Binder changes against a Wzt carbohydrate-binding domain-containing protein

The target is a Wzt carbohydrate-binding domain-containing protein from Pseudomonadota.

Target sequence: MLRIGSPIQVFKFNPDAASFGKGGAHLTDVEFFDEHGAPLAWVVGGEQVTLRVSVYAEMSLSSPIIGFQIRDKLGQTLFGDNTFLSYCDNPVYCDSGSTISADFTFLMPMLPGGDYSVSAAVAEGTQENHVQLHWMHEALVFKSEASSVSTGLIGIPMLDIALNARSAHADEQTPQ

Starting binder, the first baseline: MEKKELSKLENVTYEEVKRAFNKYDLPYDLLMESFNMFGGITRIEYEAGGKKYEIKLSRTADPDKISVEIKEIL

Structure prediction before any mutation:
Amino acid sequence: MLRIGSPIQVFKFNPDAASFGKGGAHLTDVEFFDEHGAPLAWVVGGEQVTLRVSVYAEMSLSSPIIGFQIRDKLGQTLFGDNTFLSYCDNPVYCDSGSTISADFTFLMPMLPGGDYSVSAAVAEGTQENHVQLHWMHEALVFKSEASSVSTGLIGIPMLDIALNARSAHADEQTPQ
Amino acid sequence: MEKKELSKLENVTYEEVKRAFNKYDLPYDLLMESFNMFGGITRIEYEAGGKKYEIKLSRTADPDKISVEIKEIL
Repeated sequence: MLRIGSPIQVFKFNPDAASFGKGGAHLTDVEFFDEHGAPLAWVVGGEQVTLRVSVYAEMSLSSPIIGFQIRDKLGQTLFGDNTFLSYCDNPVYCDSGSTISADFTFLMPMLPGGDYSVSAAVAEGTQENHVQLHWMHEALVFKSEASSVSTGLIGIPMLDIALNARSAHADEQTPQ
Repeated sequence: MEKKELSKLENVTYEEVKRAFNKYDLPYDLLMESFNMFGGITRIEYEAGGKKYEIKLSRTADPDKISVEIKEIL
């Protein structure tokens, strides 16, 4: 069965993307990988991908939280996630001079034609008291080519599509 | 490190926060996107116009209202 959807073009991490934060840690990479762990070459939507956000810690971090958001060119957040809820009861400690990464594995939606970006960040603390250490706007930018497969903000792959018709005149037979 | 309180708005609308940010040339859209990424209470340090700011954003019981504190880091 042929996939229906736009190829997604993924660009390299932009270390010069606009950023802010208190410092003490910084993003070193944001990259998509395919289901085999290789750098993503292209995607049509609906397949499994991993988005890795990599961080270098200049200081020890007691409760690092890493997050991302994918946005369209109008600035609308399409989806995103972060590591807080998964690790709030068992934080991952990170020594000064270490690296830490978060892997977000999901099924890539079908994206209408247009420009998209990944913003990503690392924060330190808890839900009630965290500080942004490094937030990057458009750390990764990618483009989806035009597609007729989605009419909304994103497309969901259908497992099946069936069209059924019922005659108003059941039992009528076509004459020979 | 000394901090000078510039604004403290509690249980205000997003439009009121936008006006407070505009008063100090703080980028409302970017700072709110940073706030929305993690949830909860967020502290952001931001440098603009040769000054450093600490911005604290908190959610309230009313989903249409938030609280903000803006301080200059001296």

The structures and every effect on binding described here are computed, the effects coming from a structure prediction model's scoring of the interface; none is measured.

1. The arginine 43 to lysine variant looks, by prediction, like neither a better nor a worse binder than the baseline, which stays as it is. Position 43 lies in the binder's second strand. Arginine 43 hydrogen-bonds to the target's Asn129, pairs backbone to backbone with target His130 and Gln132, and packs against target Val131. Lysine loses only the Asn129 bond. Lysine is also long and positively charged, which may be why so little changes.

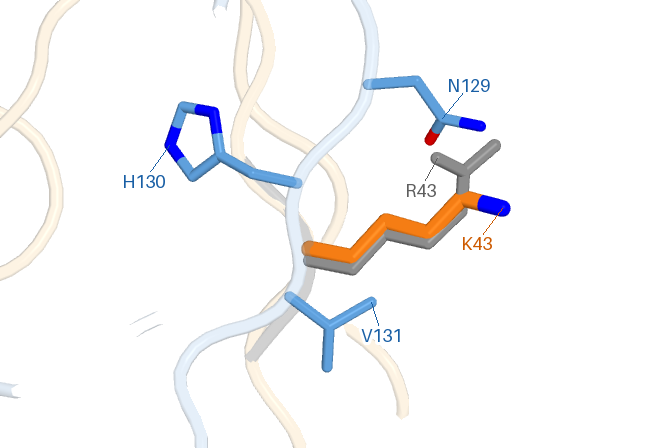
Arginine 43 (gray) changed to lysine (orange), with target residues Asn129, His130 and Val131 in blue. In every panel, a dashed line is a polar contact in that particular model; some don't hold up in repeat predictions, and the text doesn't count them.

2. Predicted output for phenylalanine 38 to histidine: about unaltered binding to the target, so the baseline stays. Position 38 is in a binder loop. Phenylalanine packs against a broad group of target residues: Ile65, Ile66, Gly67, Asn82, Ala121, Ala123, His130 and Gln132. Histidine keeps the packing on only Ile65 and His130, and hydrogen-bonds to Gln132. It is still aromatic, and that bond may offset some of the lost packing, though the contacts alone would suggest a larger cost.

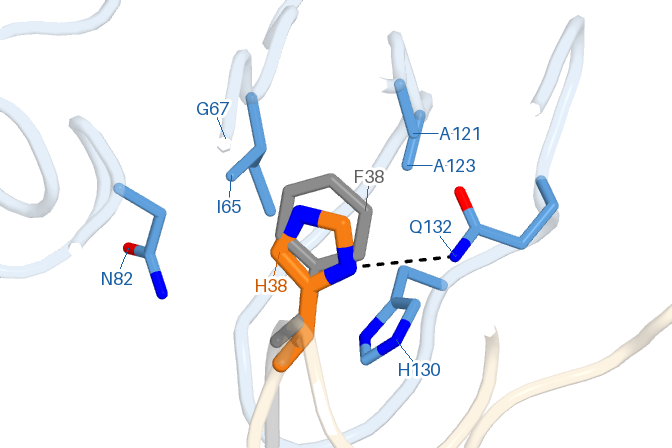
Phenylalanine 38 changed to histidine, near target residues Ile65, Gly67, Asn82, Ala121, Ala123, His130 and Gln132.

3. Change: leucine 30 to valine. Predicted effect on the binder's hold on the target: about neither tighter nor looser, and the baseline stays. Position 30 is in the binder's second helix. Leucine rests against the target's His137, while the shorter valine rests against target Phe20 instead. Both side chains are nonpolar, and one modest contact replaces another, which probably explains the level result.

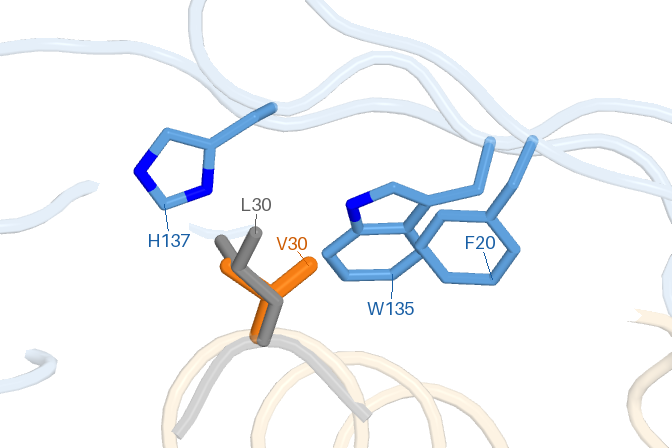
Leucine 30 changed to valine, with target residues Phe20, Trp135 and His137.

4. The arginine 43 to glutamate variant looks, by prediction, like neither a better nor a worse binder than the baseline, which is kept. This is the strand position of trial 1, now with its charge reversed. The hydrogen bond to target Asn129 goes, but the backbone pairing with target His130 and Gln132 and the packing on Val131 remain. With lysine and glutamate both level, the side chain's charge seems to matter little here; the shared backbone pairing may matter more.

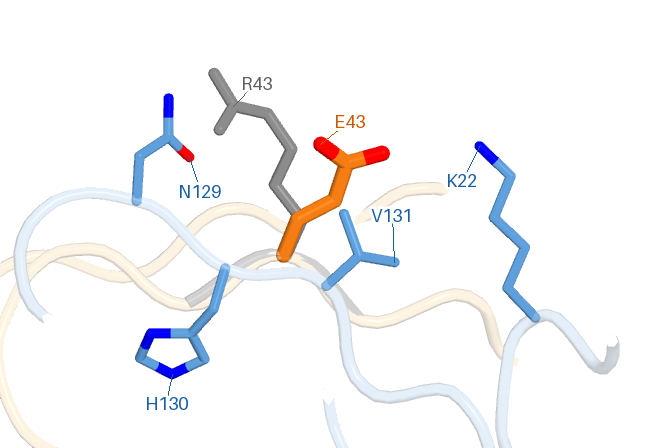
Arginine 43 changed to glutamate, with target residues Lys22, Asn129, His130 and Val131.

5. Predicted output for threonine 42 to serine: improved binding to the target, so serine 42 joins the baseline. Position 42 is in the second strand. Threonine hydrogen-bonds to target His130 and packs on His130 and Gln132. Serine keeps the bond and the packing on His130, and turns its contact with Gln132 into a second hydrogen bond. The binder's Ile44 also comes to rest on Gln132. A likely reason is that serine keeps the hydroxyl group in a smaller side chain, which suits these polar neighbors.

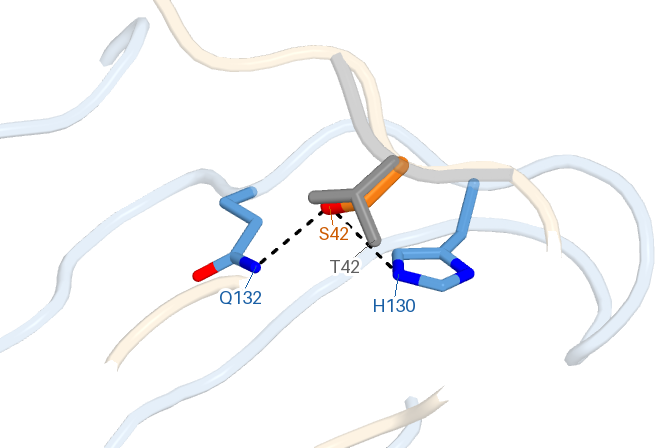
Threonine 42 changed to serine, with target residues His130 and Gln132.

6. Change: glutamate 33 to proline. Predicted effect on the binder's hold on the target: looser, and the baseline stays. Position 33 is in the second helix. Glutamate forms a salt bridge with the target's Arg71, hydrogen-bonds to target Ser119 and His137, and packs on Arg71 and Trp135. Proline keeps the Trp135 contact and adds a backbone hydrogen bond to target Gln69, but no longer touches Arg71. Proline is probably too short and nonpolar to replace what glutamate does there.

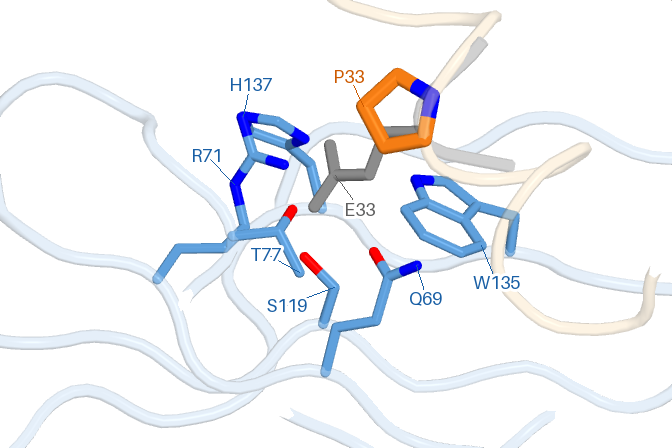
Glutamate 33 changed to proline, with target residues Gln69, Arg71, Thr77, Ser119, Trp135 and His137.

7. The methionine 37 to alanine variant looks, by prediction, like a much worse binder than the baseline, which stays. Position 37 is in the second helix. Methionine packs against target Gly67, Phe68, Gln69, Ser119, Ala120, Ala121 and Trp135, and its backbone hydrogen-bonds to target Asn82. Alanine keeps only Gln69 and Trp135. The likely reason is size: alanine is too small to fill the space methionine occupies.

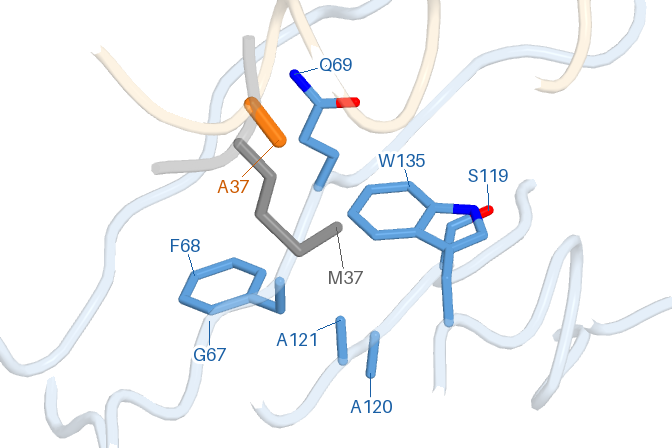
Methionine 37 changed to alanine, with target residues Gly67, Phe68, Gln69, Ser119, Ala120, Ala121 and Trp135.

8. Predicted output for phenylalanine 35 to threonine together with methionine 37 to threonine: impaired binding to the target, so neither change is kept. Both positions are in the second helix. Residue 35 only grazes target Gln132, before and after. At 37, threonine keeps the packing on target Gly67 and the backbone bond to Asn82, and gains a hydrogen bond to Trp135, but loses the rest of methionine's packing. That loss may contribute, since threonine is shorter and more polar, but the pair cannot show how much each change costs.

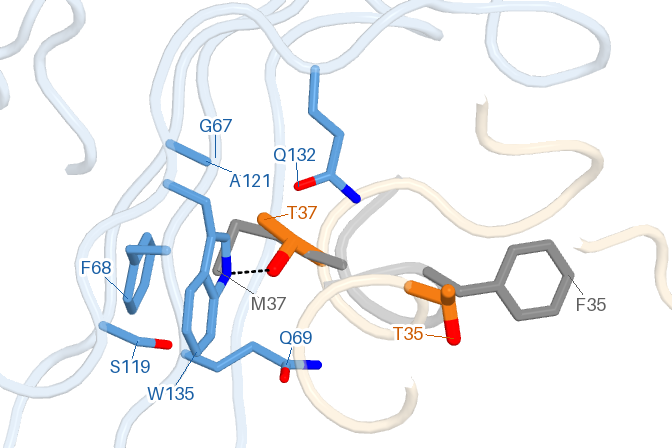
Phenylalanine 35 and methionine 37 both changed to threonine, with target residues Gly67, Phe68, Gln69, Ser119, Ala121, Gln132 and Trp135.

9. Change: serine 34 to leucine. Predicted effect on the binder's hold on the target: much looser, and the baseline stays. Position 34 is in the second helix. Serine packs on target Phe20 and Trp135 and hydrogen-bonds to target Gln132 through both its side chain and its backbone. With leucine, the model does not settle on a reliable arrangement, so no new contacts can be read. Leucine's extra bulk may not fit here, but that is only an inference.

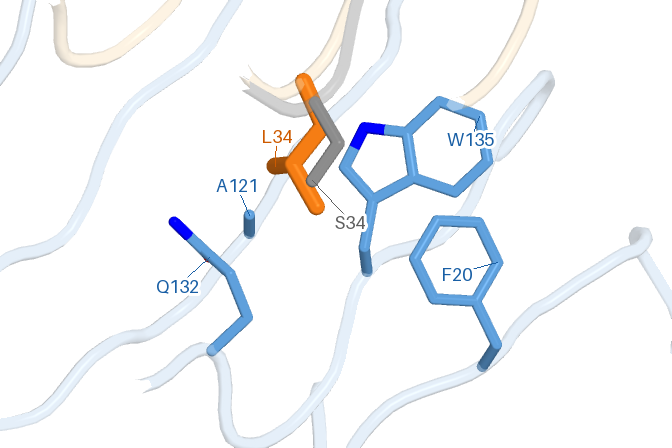
Serine 34 changed to leucine, with target residues Phe20, Ala121, Gln132 and Trp135.

10. The phenylalanine 38 to glutamate variant looks, by prediction, like a much worse binder than the baseline, which is retained. In the loop, phenylalanine's wide packing, including target Ile65, Ile66, Ala121, Val122 and Ala123, shrinks to His130 plus a hydrogen bond to Gln132. Histidine in trial 2 also loses much packing yet holds level. A fair inference is that this largely nonpolar patch tolerates an aromatic ring better than a negative charge.

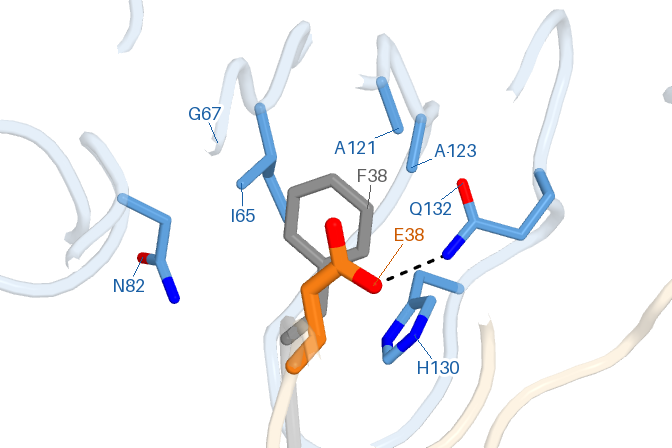
Phenylalanine 38 changed to glutamate, with target residues Ile65, Gly67, Asn82, Ala121, Ala123, His130 and Gln132.

11. Predicted output for methionine 37 to histidine: strongly impaired binding to the target, so methionine stays in the baseline. Histidine hydrogen-bonds to target Gln69 and packs on Gln69, Asp81 and Trp135. It gives up the packing on target Gly67, Phe68, Ser119, Ala120 and Ala121, along with the backbone bond to Asn82. Histidine is larger than alanine but polar, so size alone is probably not enough; the site appears to want a long, nonpolar side chain.

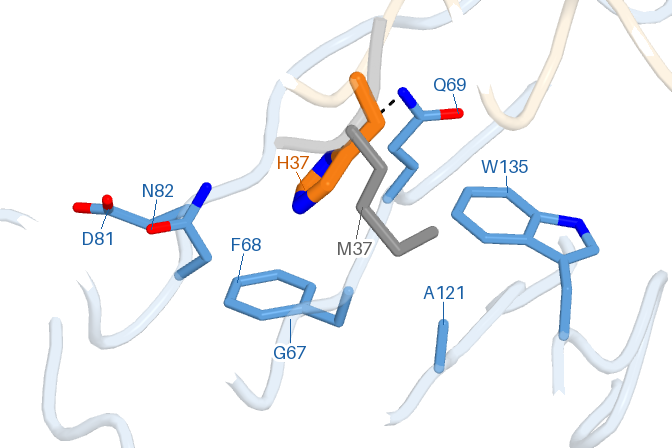
Methionine 37 changed to histidine, with target residues Gly67, Phe68, Gln69, Asp81, Asn82, Ala121 and Trp135.

12. Change: glutamate 33 to arginine. Predicted effect on the binder's hold on the target: about neither tighter nor looser, and the baseline stays. The salt bridge to target Arg71 is replaced by two like charges near each other, and the bonds to Ser119 and His137 go. Yet arginine still packs on Arg71 and Trp135, and its backbone bonds to Gln69. Unlike proline, arginine is long enough to keep touching Arg71, which may help explain why it holds level.

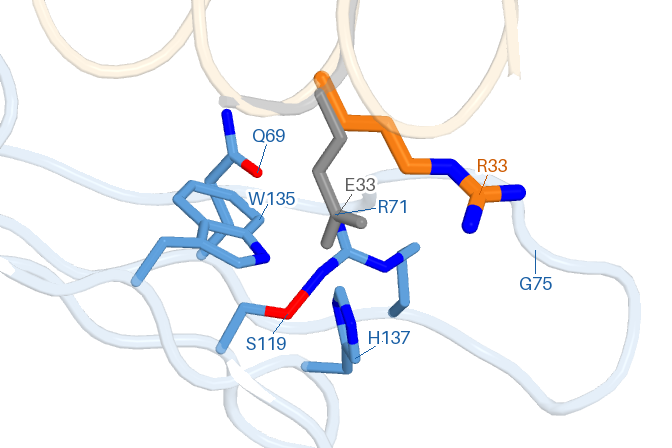
Glutamate 33 changed to arginine, with target residues Gln69, Arg71, Gly75, Ser119, Trp135 and His137.

13. The isoleucine 41 to threonine variant looks, by prediction, like a better binder than the baseline, so threonine 41 is carried forward beside serine 42. Position 41 is in the second strand. Both residues keep the backbone hydrogen bonds to target Gln127 and His130; only isoleucine's packing on target Glu128 disappears. No new contact explains the gain. Threonine's polarity may simply suit this polar stretch of the target better.

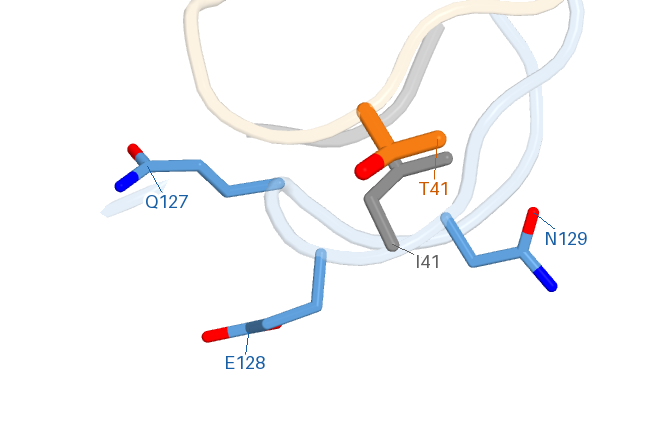
Isoleucine 41 changed to threonine, with target residues Gln127, Glu128 and Asn129.

14. Predicted output for threonine 41 to leucine: impaired binding to the target, so threonine stays. Leucine keeps the backbone bonds to target Gln127 and His130 and even adds packing on Asn129. More contact does not mean a better prediction here. As with isoleucine, a bulky nonpolar side chain seems poorly matched to polar neighbors.

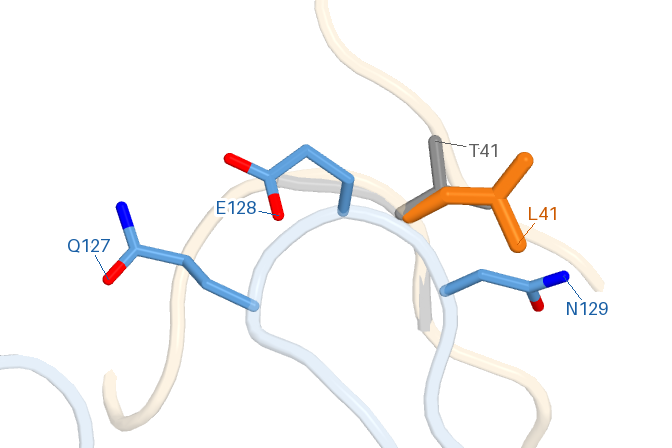
Threonine 41 changed to leucine, with target residues Gln127, Glu128 and Asn129.

15. Change: methionine 1 to glutamate together with serine 34 to alanine. Predicted effect on the binder's hold on the target: tighter, and both changes enter the baseline. Residue 1, in a loop, has no lasting contact with the target either way. At 34, alanine loses the side-chain bond to target Gln132 but keeps the backbone bond and the packing on Phe20 and Trp135. Alanine's small size may suit the site, but the two changes are not separated, so neither can take the credit.

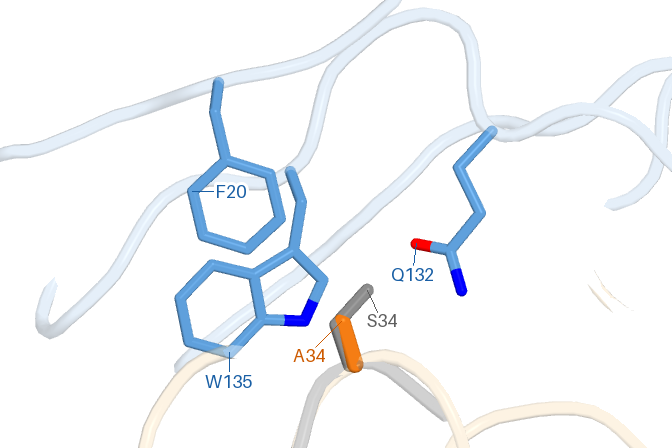
Serine 34 changed to alanine, with target residues Phe20, Gln132 and Trp135.

The best design overall is this last baseline, carrying glutamate 1, alanine 34, threonine 41 and serine 42. It is predicted to bind far better than the starting binder.

Final binder: EEKKELSKLENVTYEEVKRAFNKYDLPYDLLMEAFNMFGGTSRIEYEAGGKKYEIKLSRTADPDKISVEIKEIL

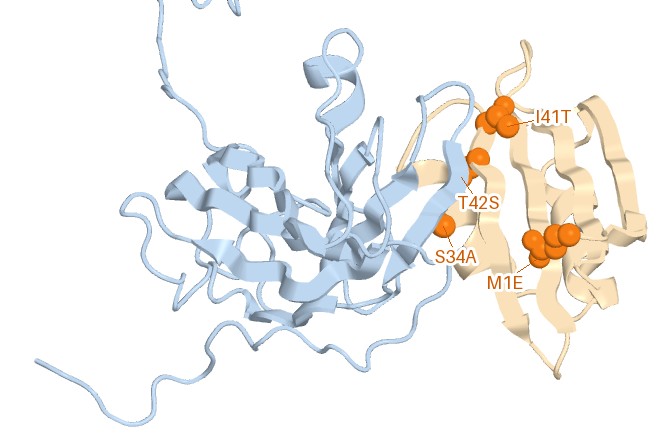
The whole final complex, target pale blue and binder pale orange, with the side chains that differ from the start as orange spheres.

What this target wants from a binder, as far as the predictions show, is a nonpolar core with a polar strand beside it. The core rests on binder positions 37 and 38. Position 37 favors methionine, long and nonpolar, over alanine or histidine; threonine also does worse there, though only tested alongside a second change. Position 38 favors an aromatic side chain, phenylalanine or histidine, and glutamate is best avoided.

Around that core, position 34 appears to favor a small residue: leucine is predicted to be very costly, while alanine appears in an improved pair. Position 33 accepts glutamate or arginine, both able to reach target Arg71, but not proline. In the strand, the predictions favor small polar side chains, threonine at 41 and serine at 42, and disfavor bulky nonpolar ones at 41. Positions 30 and 43 tolerate the substitutions tried, so they offer some freedom.